# A nanobody against a TNase-like domain from Ramlibacter

The target is a TNase-like domain-containing protein from Ramlibacter.

Target sequence: MRLLVATLLVLLPHAAPAQPRSYPAVVLHVSDGDTVWVRPARGGPRVQVRLLGVDAPEICQRFGEQSRDALSRFVLRRTVIVEEHGRDDYDRVLAKMRRQGQDVGGWLVGNGLAWSPTFRRQPGPYDALQTQAREARRGLWAAAHPLEPRTFRRLRGSCTPPAATQGPS

Starting nanobody (VHH): QVQLVESGGGLVQAGGSLRLSCAASGSITDFYAMGWYRQAPGKQRELVAAIDVIGSINYADSVKGRFTLSRDNAKNTVYLQMNSLKPEDTAVYYCNVNSNPNYWGQGTQVTVSS

Predicted starting complex, target first:
Amino acid sequence: MRLLVATLLVLLPHAAPAQPRSYPAVVLHVSDGDTVWVRPARGGPRVQVRLLGVDAPEICQRFGEQSRDALSRFVLRRTVIVEEHGRDDYDRVLAKMRRQGQDVGGWLVGNGLAWSPTFRRQPGPYDALQTQAREARRGLWAAAHPLEPRTFRRLRGSCTPPAATQGPS
Amino acid sequence: QVQLVESGGGLVQAGGSLRLSCAASGSITDFYAMGWYRQAPGKQRELVAAIDVIGSINYADSVKGRFTLSRDNAKNTVYLQMNSLKPEDTAVYYCNVNSNPNYWGQGTQVTVSS
């Protein structure tokens, strides 16, 4: 009596690197120069997006409101493509974003609206655009001594809005 | 695709004036920086004057008070009024539009004779 053991060869699919999730969305709100809220075009809840590879001045930092307002004019109420790359420690979606084919992070840095910060002691992804913006004295680079937002956060912590007037109630 | 048409260069005596013009056309977004750079023989290209996306105008220190940049948004055109020209202003002047990517004009020669 010969027992034939058929070895079932289970072909597991390749664990290919996950492709970043990309989708169209409408920008509903611009919180500061590197953070927005979007609504995916497919529907579902709003998504808070932190733009990957840039660091804009904090809203209470010099140039912070100008950076936010410029980003708002560029993307608010418009369809963008969101490419998700994970989440940060504050549960914001880290993403690249494109508007009509333009990389929004590159647009910010190249116009002096945000920094291309170093990461793990490597040049940031927009370092060449930052150099161009600085040489052209665009945006935040028009100031004599621009302060890096990372340093500002270390010195000042979070932005605290001015005490509100006890307004109409 | 963006096209840049520069005009207004030429030969002028020291102390004279020229007005450069650069018109942008094609597939350009509404939110772009525009300006002028120059390159003298044997030198690197340098900023002369530019207007950024928030409307601020920045000049190189060597031209402040002599050159004036202006923009006509309806025509997507920037103008560089160059007064009190000096021989050291002699260069090829290039229009730049930064709509990410950068676009460059062909250049227009400005020659200031002493």

Residues are numbered sequentially along each chain, not by an antibody scheme. Every structure and outcome here comes from computation, and none is measured.

In the starting design, Phe31 of CDR1 rests against target Arg73 and Phe74. In CDR2, Val53 lies on target Trp107, Asn111 and Leu113, Ile54 meets Phe63, and Asp52 and Asn58 engage the Arg137–Gly139 loop. CDR3 makes hydrogen bonds from target Gln102 across to Gln132 and Arg138, while framework Leu47 and Asp61 reach Ala136 and Arg137.

Each variant is compared with the working design, the best one up to that point.

## Tyrosine in place of Asn102

Predicted binding is far weaker. Asn102 in CDR3 hydrogen-bonds to target Gln132, whereas the tyrosine variant cannot be placed reliably on the target. The site may suit a small amide better than a bulky ring. Asparagine stays.

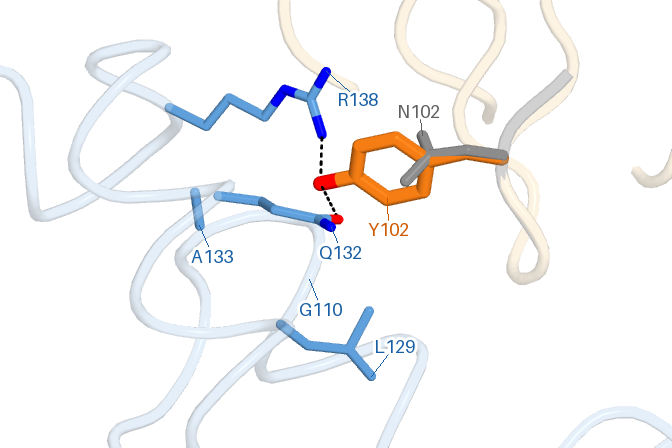
Tyrosine (new, orange) in place of Asn102 (old, gray), with target Leu129, Gln132 and Arg138 among the residues in blue. Here and below, any dashes link polar atoms that lie close in one sampled model; the description keeps to bonds found in a majority of the models.

## Tyrosine in place of Phe31

Predicted affinity is essentially unchanged. Either ring lies against target Arg73 and Phe74, with a backbone hydrogen bond to Trp107, although the binder's Asn100 now loses touch with Trp107. The added hydroxyl finds no partner, and phenylalanine remains.

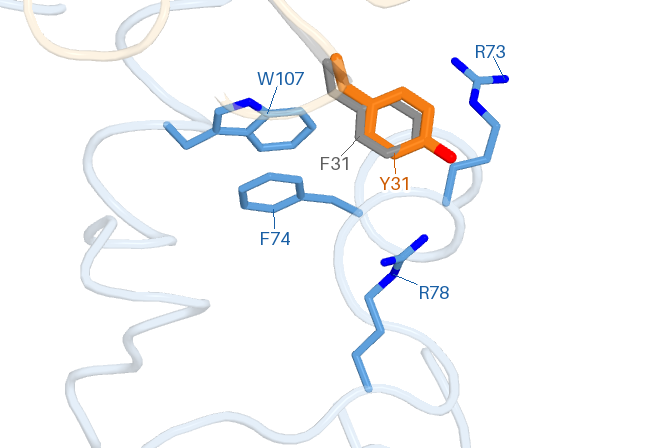
Tyrosine in place of Phe31, beside target Arg73, Phe74 and Trp107.

## Leucine in place of Phe31

This substitution is predicted to strengthen binding. Leucine keeps the same partners, but the nanobody shifts. Its Tyr32 gains contacts with target Gln102 and Trp107, and its Val53 backbone bonds to Arg73, while links to Ala136–Arg138 are lost. A smaller hydrophobic group may allow a better seating than either ring. Leu31 enters the working design.

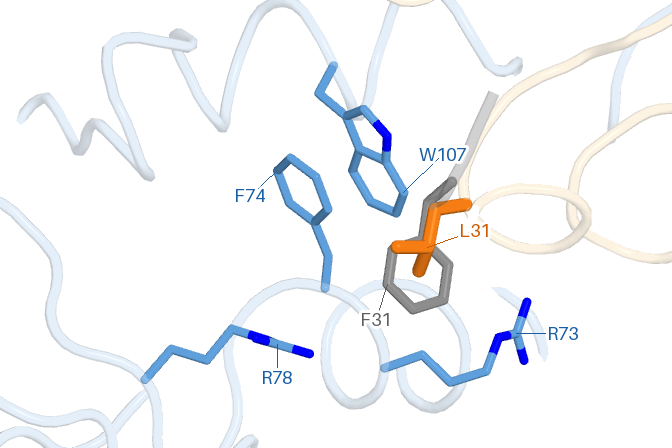
Leucine in place of Phe31, beside target Arg73, Phe74 and Trp107.

## Serine in place of Asp52

The predicted effect is strongly negative. Asp52 lies along target Arg138 and hydrogen-bonds to the backbone of Gly139; with serine, no dependable binding arrangement emerges. Serine is shorter and uncharged, so it probably cannot secure this arginine-bearing loop. Aspartate is retained.

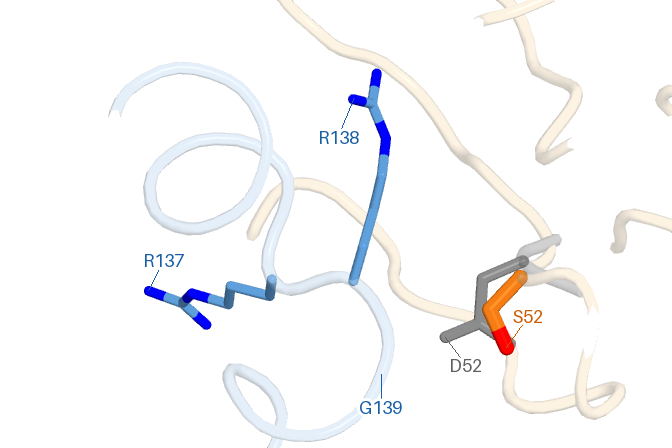
Serine in place of Asp52, near target Arg137, Arg138 and Gly139.

## Tyrosine in place of Asp30

This variant scores below the working design in the prediction. Asp30 in CDR1 forms a salt bridge with target Arg73. Tyrosine finds no lasting partner, and the neighbouring Leu31 also loses Arg73. The missing charge is a likely cause, and the substitution is dropped.

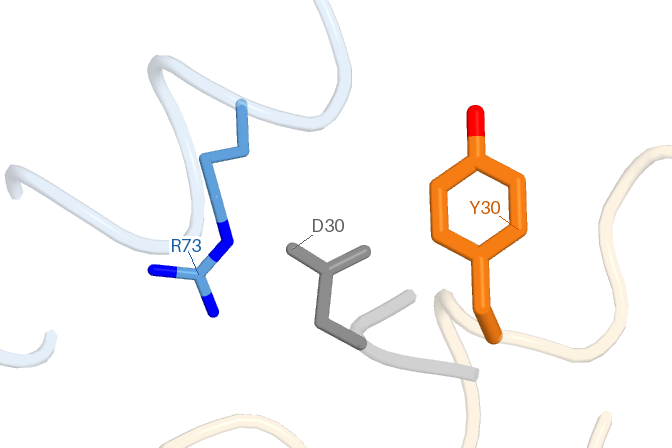
Tyrosine in place of Asp30, near target Arg73.

## Isoleucine in place of Val53

Predicted affinity decreases. Valine touches target Asn111 and Leu113 and bonds through its backbone to Arg73. Isoleucine keeps Asn111 and reaches Trp107 but gives up the others, and the binder's Leu31 loses Arg73 too. Even one extra carbon appears to crowd this site, so valine stays.

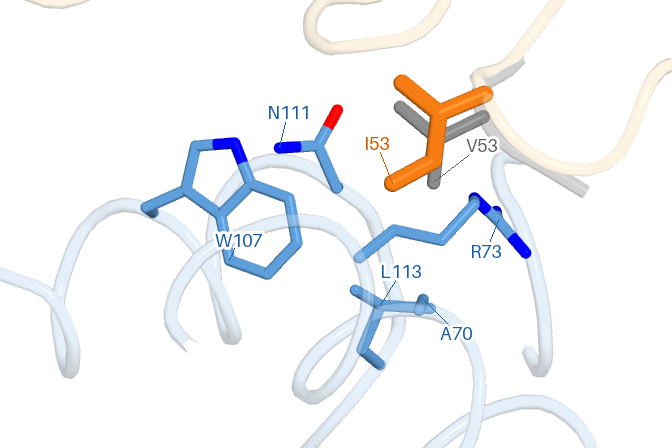
Isoleucine in place of Val53, among target Arg73, Trp107, Asn111 and Leu113.

## Proline in place of Asn100

Predicted binding is stronger. In the working design, Asn100 of CDR3 only grazes target Gln102. Proline makes a backbone hydrogen bond to it and settles against helical Gly106, Trp107 and Leu129. Its compact ring plausibly suits this nonpolar patch and stiffens the loop.

The nanobody also repositions. Its Thr29 bonds to target Gln102 and its Asp30 pairs with Arg78 and Arg99, while Tyr32 and Ala33 give up contacts. Pro100 is carried forward.

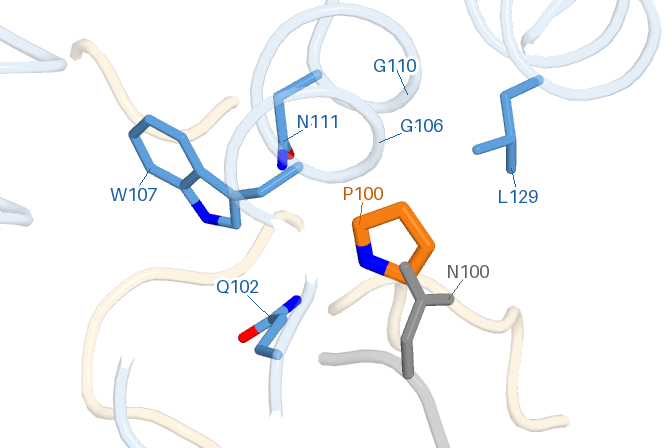
Proline in place of Asn100, with target Gln102, Gly106, Trp107 and Leu129.

## Threonine in place of Ile54

The variant scores level with the working design in the prediction. Isoleucine leans on target Phe63, whereas the smaller, more polar threonine merely brushes Phe63, Arg73 and Leu113. Binder Thr29 and Ser99 also lose their bonds to Gln102. The Phe63 contact seems dispensable, but with no gain, Ile54 remains.

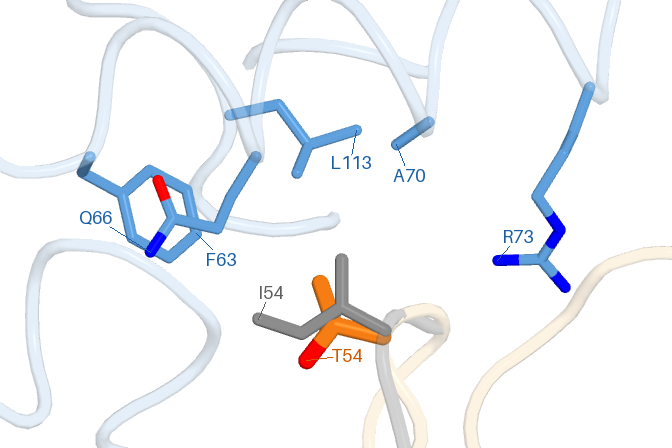
Threonine in place of Ile54, near target Phe63, Arg73 and Leu113.

## Glutamate in place of Asp30

Predicted binding is much the same. Glutamate reproduces aspartate's salt bridges with target Arg78 and Arg99, whose flexible side chains presumably accommodate the longer acid in this setting. The working design keeps Asp30.

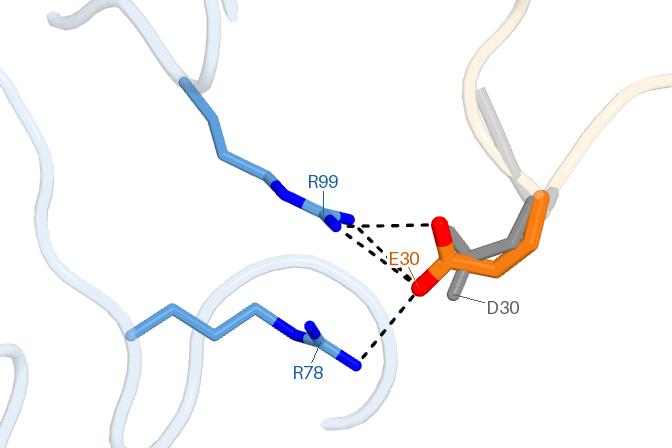
Glutamate in place of Asp30, with target Arg78 and Arg99.

## Aspartate in place of Asn58

This substitution is predicted to weaken binding. Asn58 rests on target Arg137 and hydrogen-bonds to its backbone. Aspartate forms a salt bridge with that arginine instead, while binder Leu47 loses Ala136 and Asp52 loses its packing against Arg138. The charge pair apparently does not repay the looser fit along the loop. Asparagine is kept.

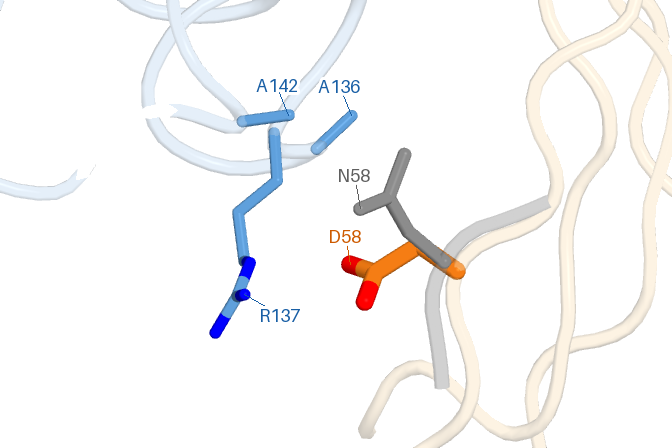
Aspartate in place of Asn58, near target Ala136, Arg137 and Ala142.

## Isoleucine in place of Ser99

The predicted effect is neutral. Ser99 bonds through its backbone to target Gln102 and Asn111, and isoleucine preserves the Asn111 bond. Elsewhere, binder Leu47 gains Arg137 and Thr29 loses Gln102. This position works through its main chain, which may explain the tolerance. Serine stays.

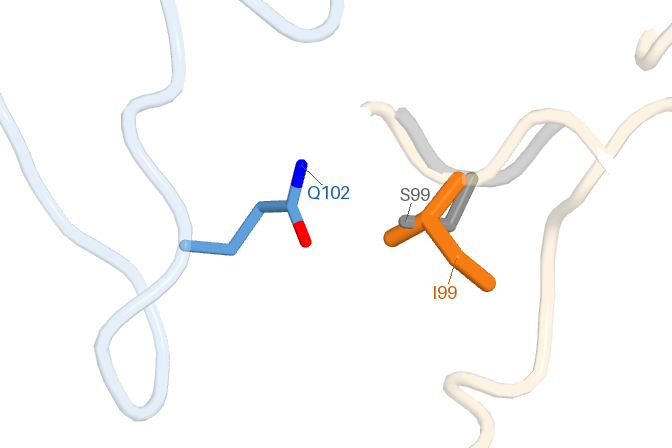
Isoleucine in place of Ser99, near target Gln102.

## Phenylalanine in place of Pro100

Predicted affinity holds roughly steady. Phenylalanine still covers target Trp107 and Leu129, trading Gly106 and the Gln102 bond for Gly110 and Asn111. The nanobody shifts, gaining contacts through Tyr32 and Ala33 but losing Thr29's hydrogen bond and Asp30's salt bridges. Gains and losses appear to cancel, and proline remains.

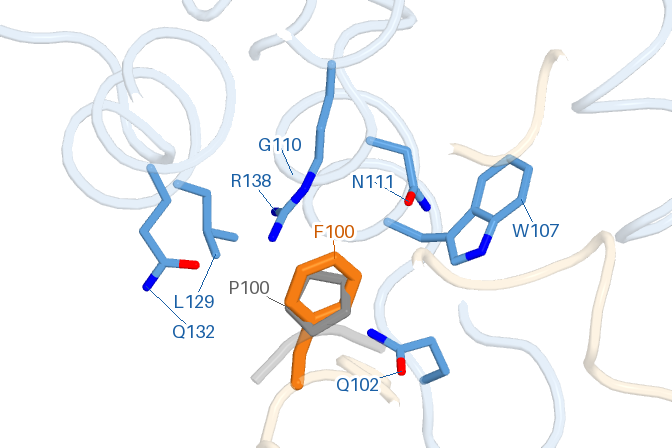
Phenylalanine in place of Pro100, with target Trp107, Gly110, Asn111 and Leu129.

## Isoleucine in place of Thr29

Predicted affinity increases. Thr29 in CDR1 touches target Phe74 and hydrogen-bonds to Gln102. Isoleucine forgoes the bond but lies against Phe74, Arg99, Gln100 and Gln102. Arginine and glutamine have nonpolar stems, and covering these probably outweighs the lost polar link. Ile29 joins the working design.

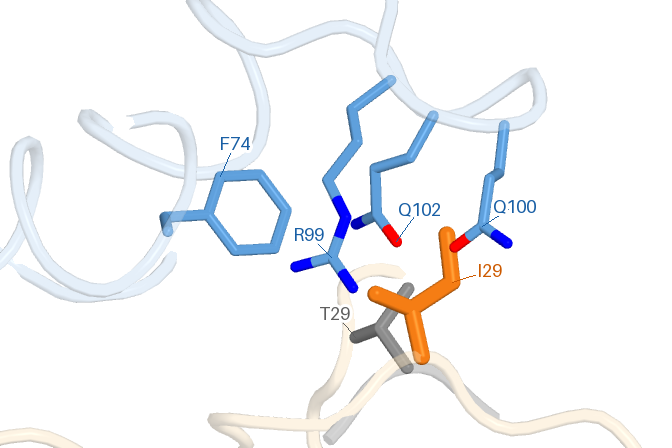
Isoleucine in place of Thr29, against target Phe74, Arg99, Gln100 and Gln102.

## Valine in place of Pro100

Predicted binding is much weaker. Valine retains proline's contacts with target Gln102, Trp107, Gly110 and Leu129, missing only Gly106. Binder Ile29 also loses Arg99, and Ser99 its bond to Asn111. These changes hardly explain so large a drop, since phenylalanine also misses Gly106 and is tolerated. Valine may lack both proline's rigidity and phenylalanine's compensating surface. Proline stays.

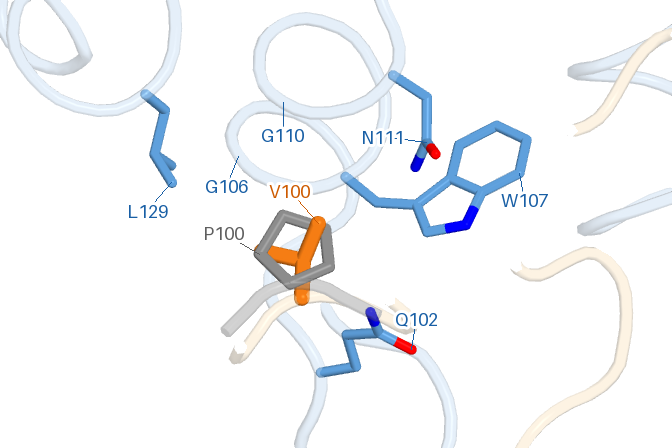
Valine in place of Pro100, with target Gly106, Trp107, Gly110 and Leu129.

## Glutamate in place of Asp30, alongside Ile29

Here the predicted effect is negative. Aspartate pairs with target Arg78 and Arg99, but glutamate now holds no consistent contact. The adjacent Ile29 loses Phe74, Arg99 and Gln100, although binder Tyr32 and Ala33 gain Trp107 and Asn111. The same substitution is neutral beside Thr29, suggesting that isoleucine's packing leaves less freedom for the longer acid. Asp30 is retained.

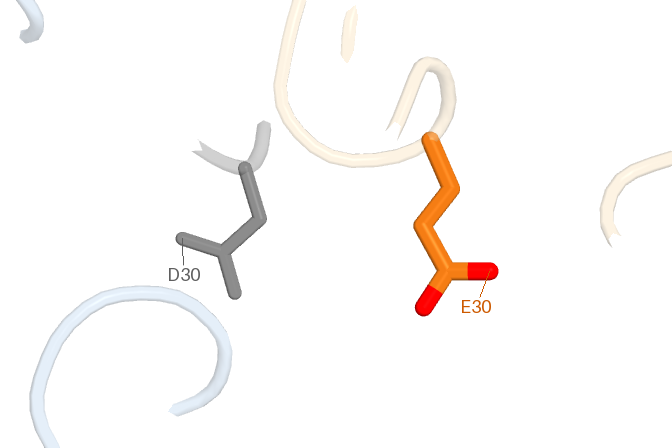
Glutamate in place of Asp30, with the old binder overlaid on the new pose and no target residue close enough to draw.

## The final design

The best design overall carries isoleucine in place of Thr29, leucine in place of Phe31 and proline in place of Asn100. Its predicted binding is far stronger than the starting nanobody's, and its interface is modelled with confidence.

Final sequence: QVQLVESGGGLVQAGGSLRLSCAASGSIIDLYAMGWYRQAPGKQRELVAAIDVIGSINYADSVKGRFTLSRDNAKNTVYLQMNSLKPEDTAVYYCNVNSPPNYWGQGTQVTVSS

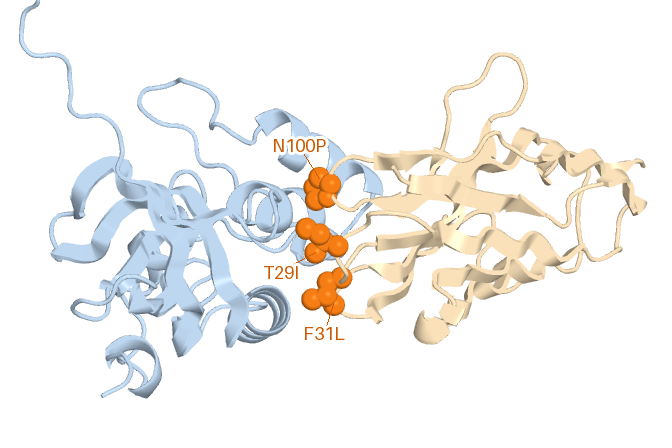
The whole final complex, with the target pale blue, the binder pale orange and the Ile29, Leu31 and Pro100 side chains as orange spheres.

## What this target wants from a binder

The predictions favor nonpolar side chains of particular shapes around target Phe74 and Trp107. These are isoleucine at binder position 29, leucine rather than an aromatic ring at 31, and valine rather than isoleucine at 53. At 100, proline suits the patch around target Trp107 and Leu129, with phenylalanine a comparable alternative.

They also favor precise polar partners: the binder's Asp30 for target Arg78 and Arg99, Asp52 for Arg138 and Gly139, Asn58 for the backbone of Arg137, and Asn102 for Gln132 and Arg138. Binder positions 54 and 99 each tolerate the one alternative tried.

The substitutions most clearly to avoid are serine at 52, valine at 100 and tyrosine at 102. Tyrosine at 30 is also disfavored, as is glutamate there once Ile29 is present. Although the surface is rich in arginine, aspartate at 58 shows that a new salt bridge need not improve predicted binding.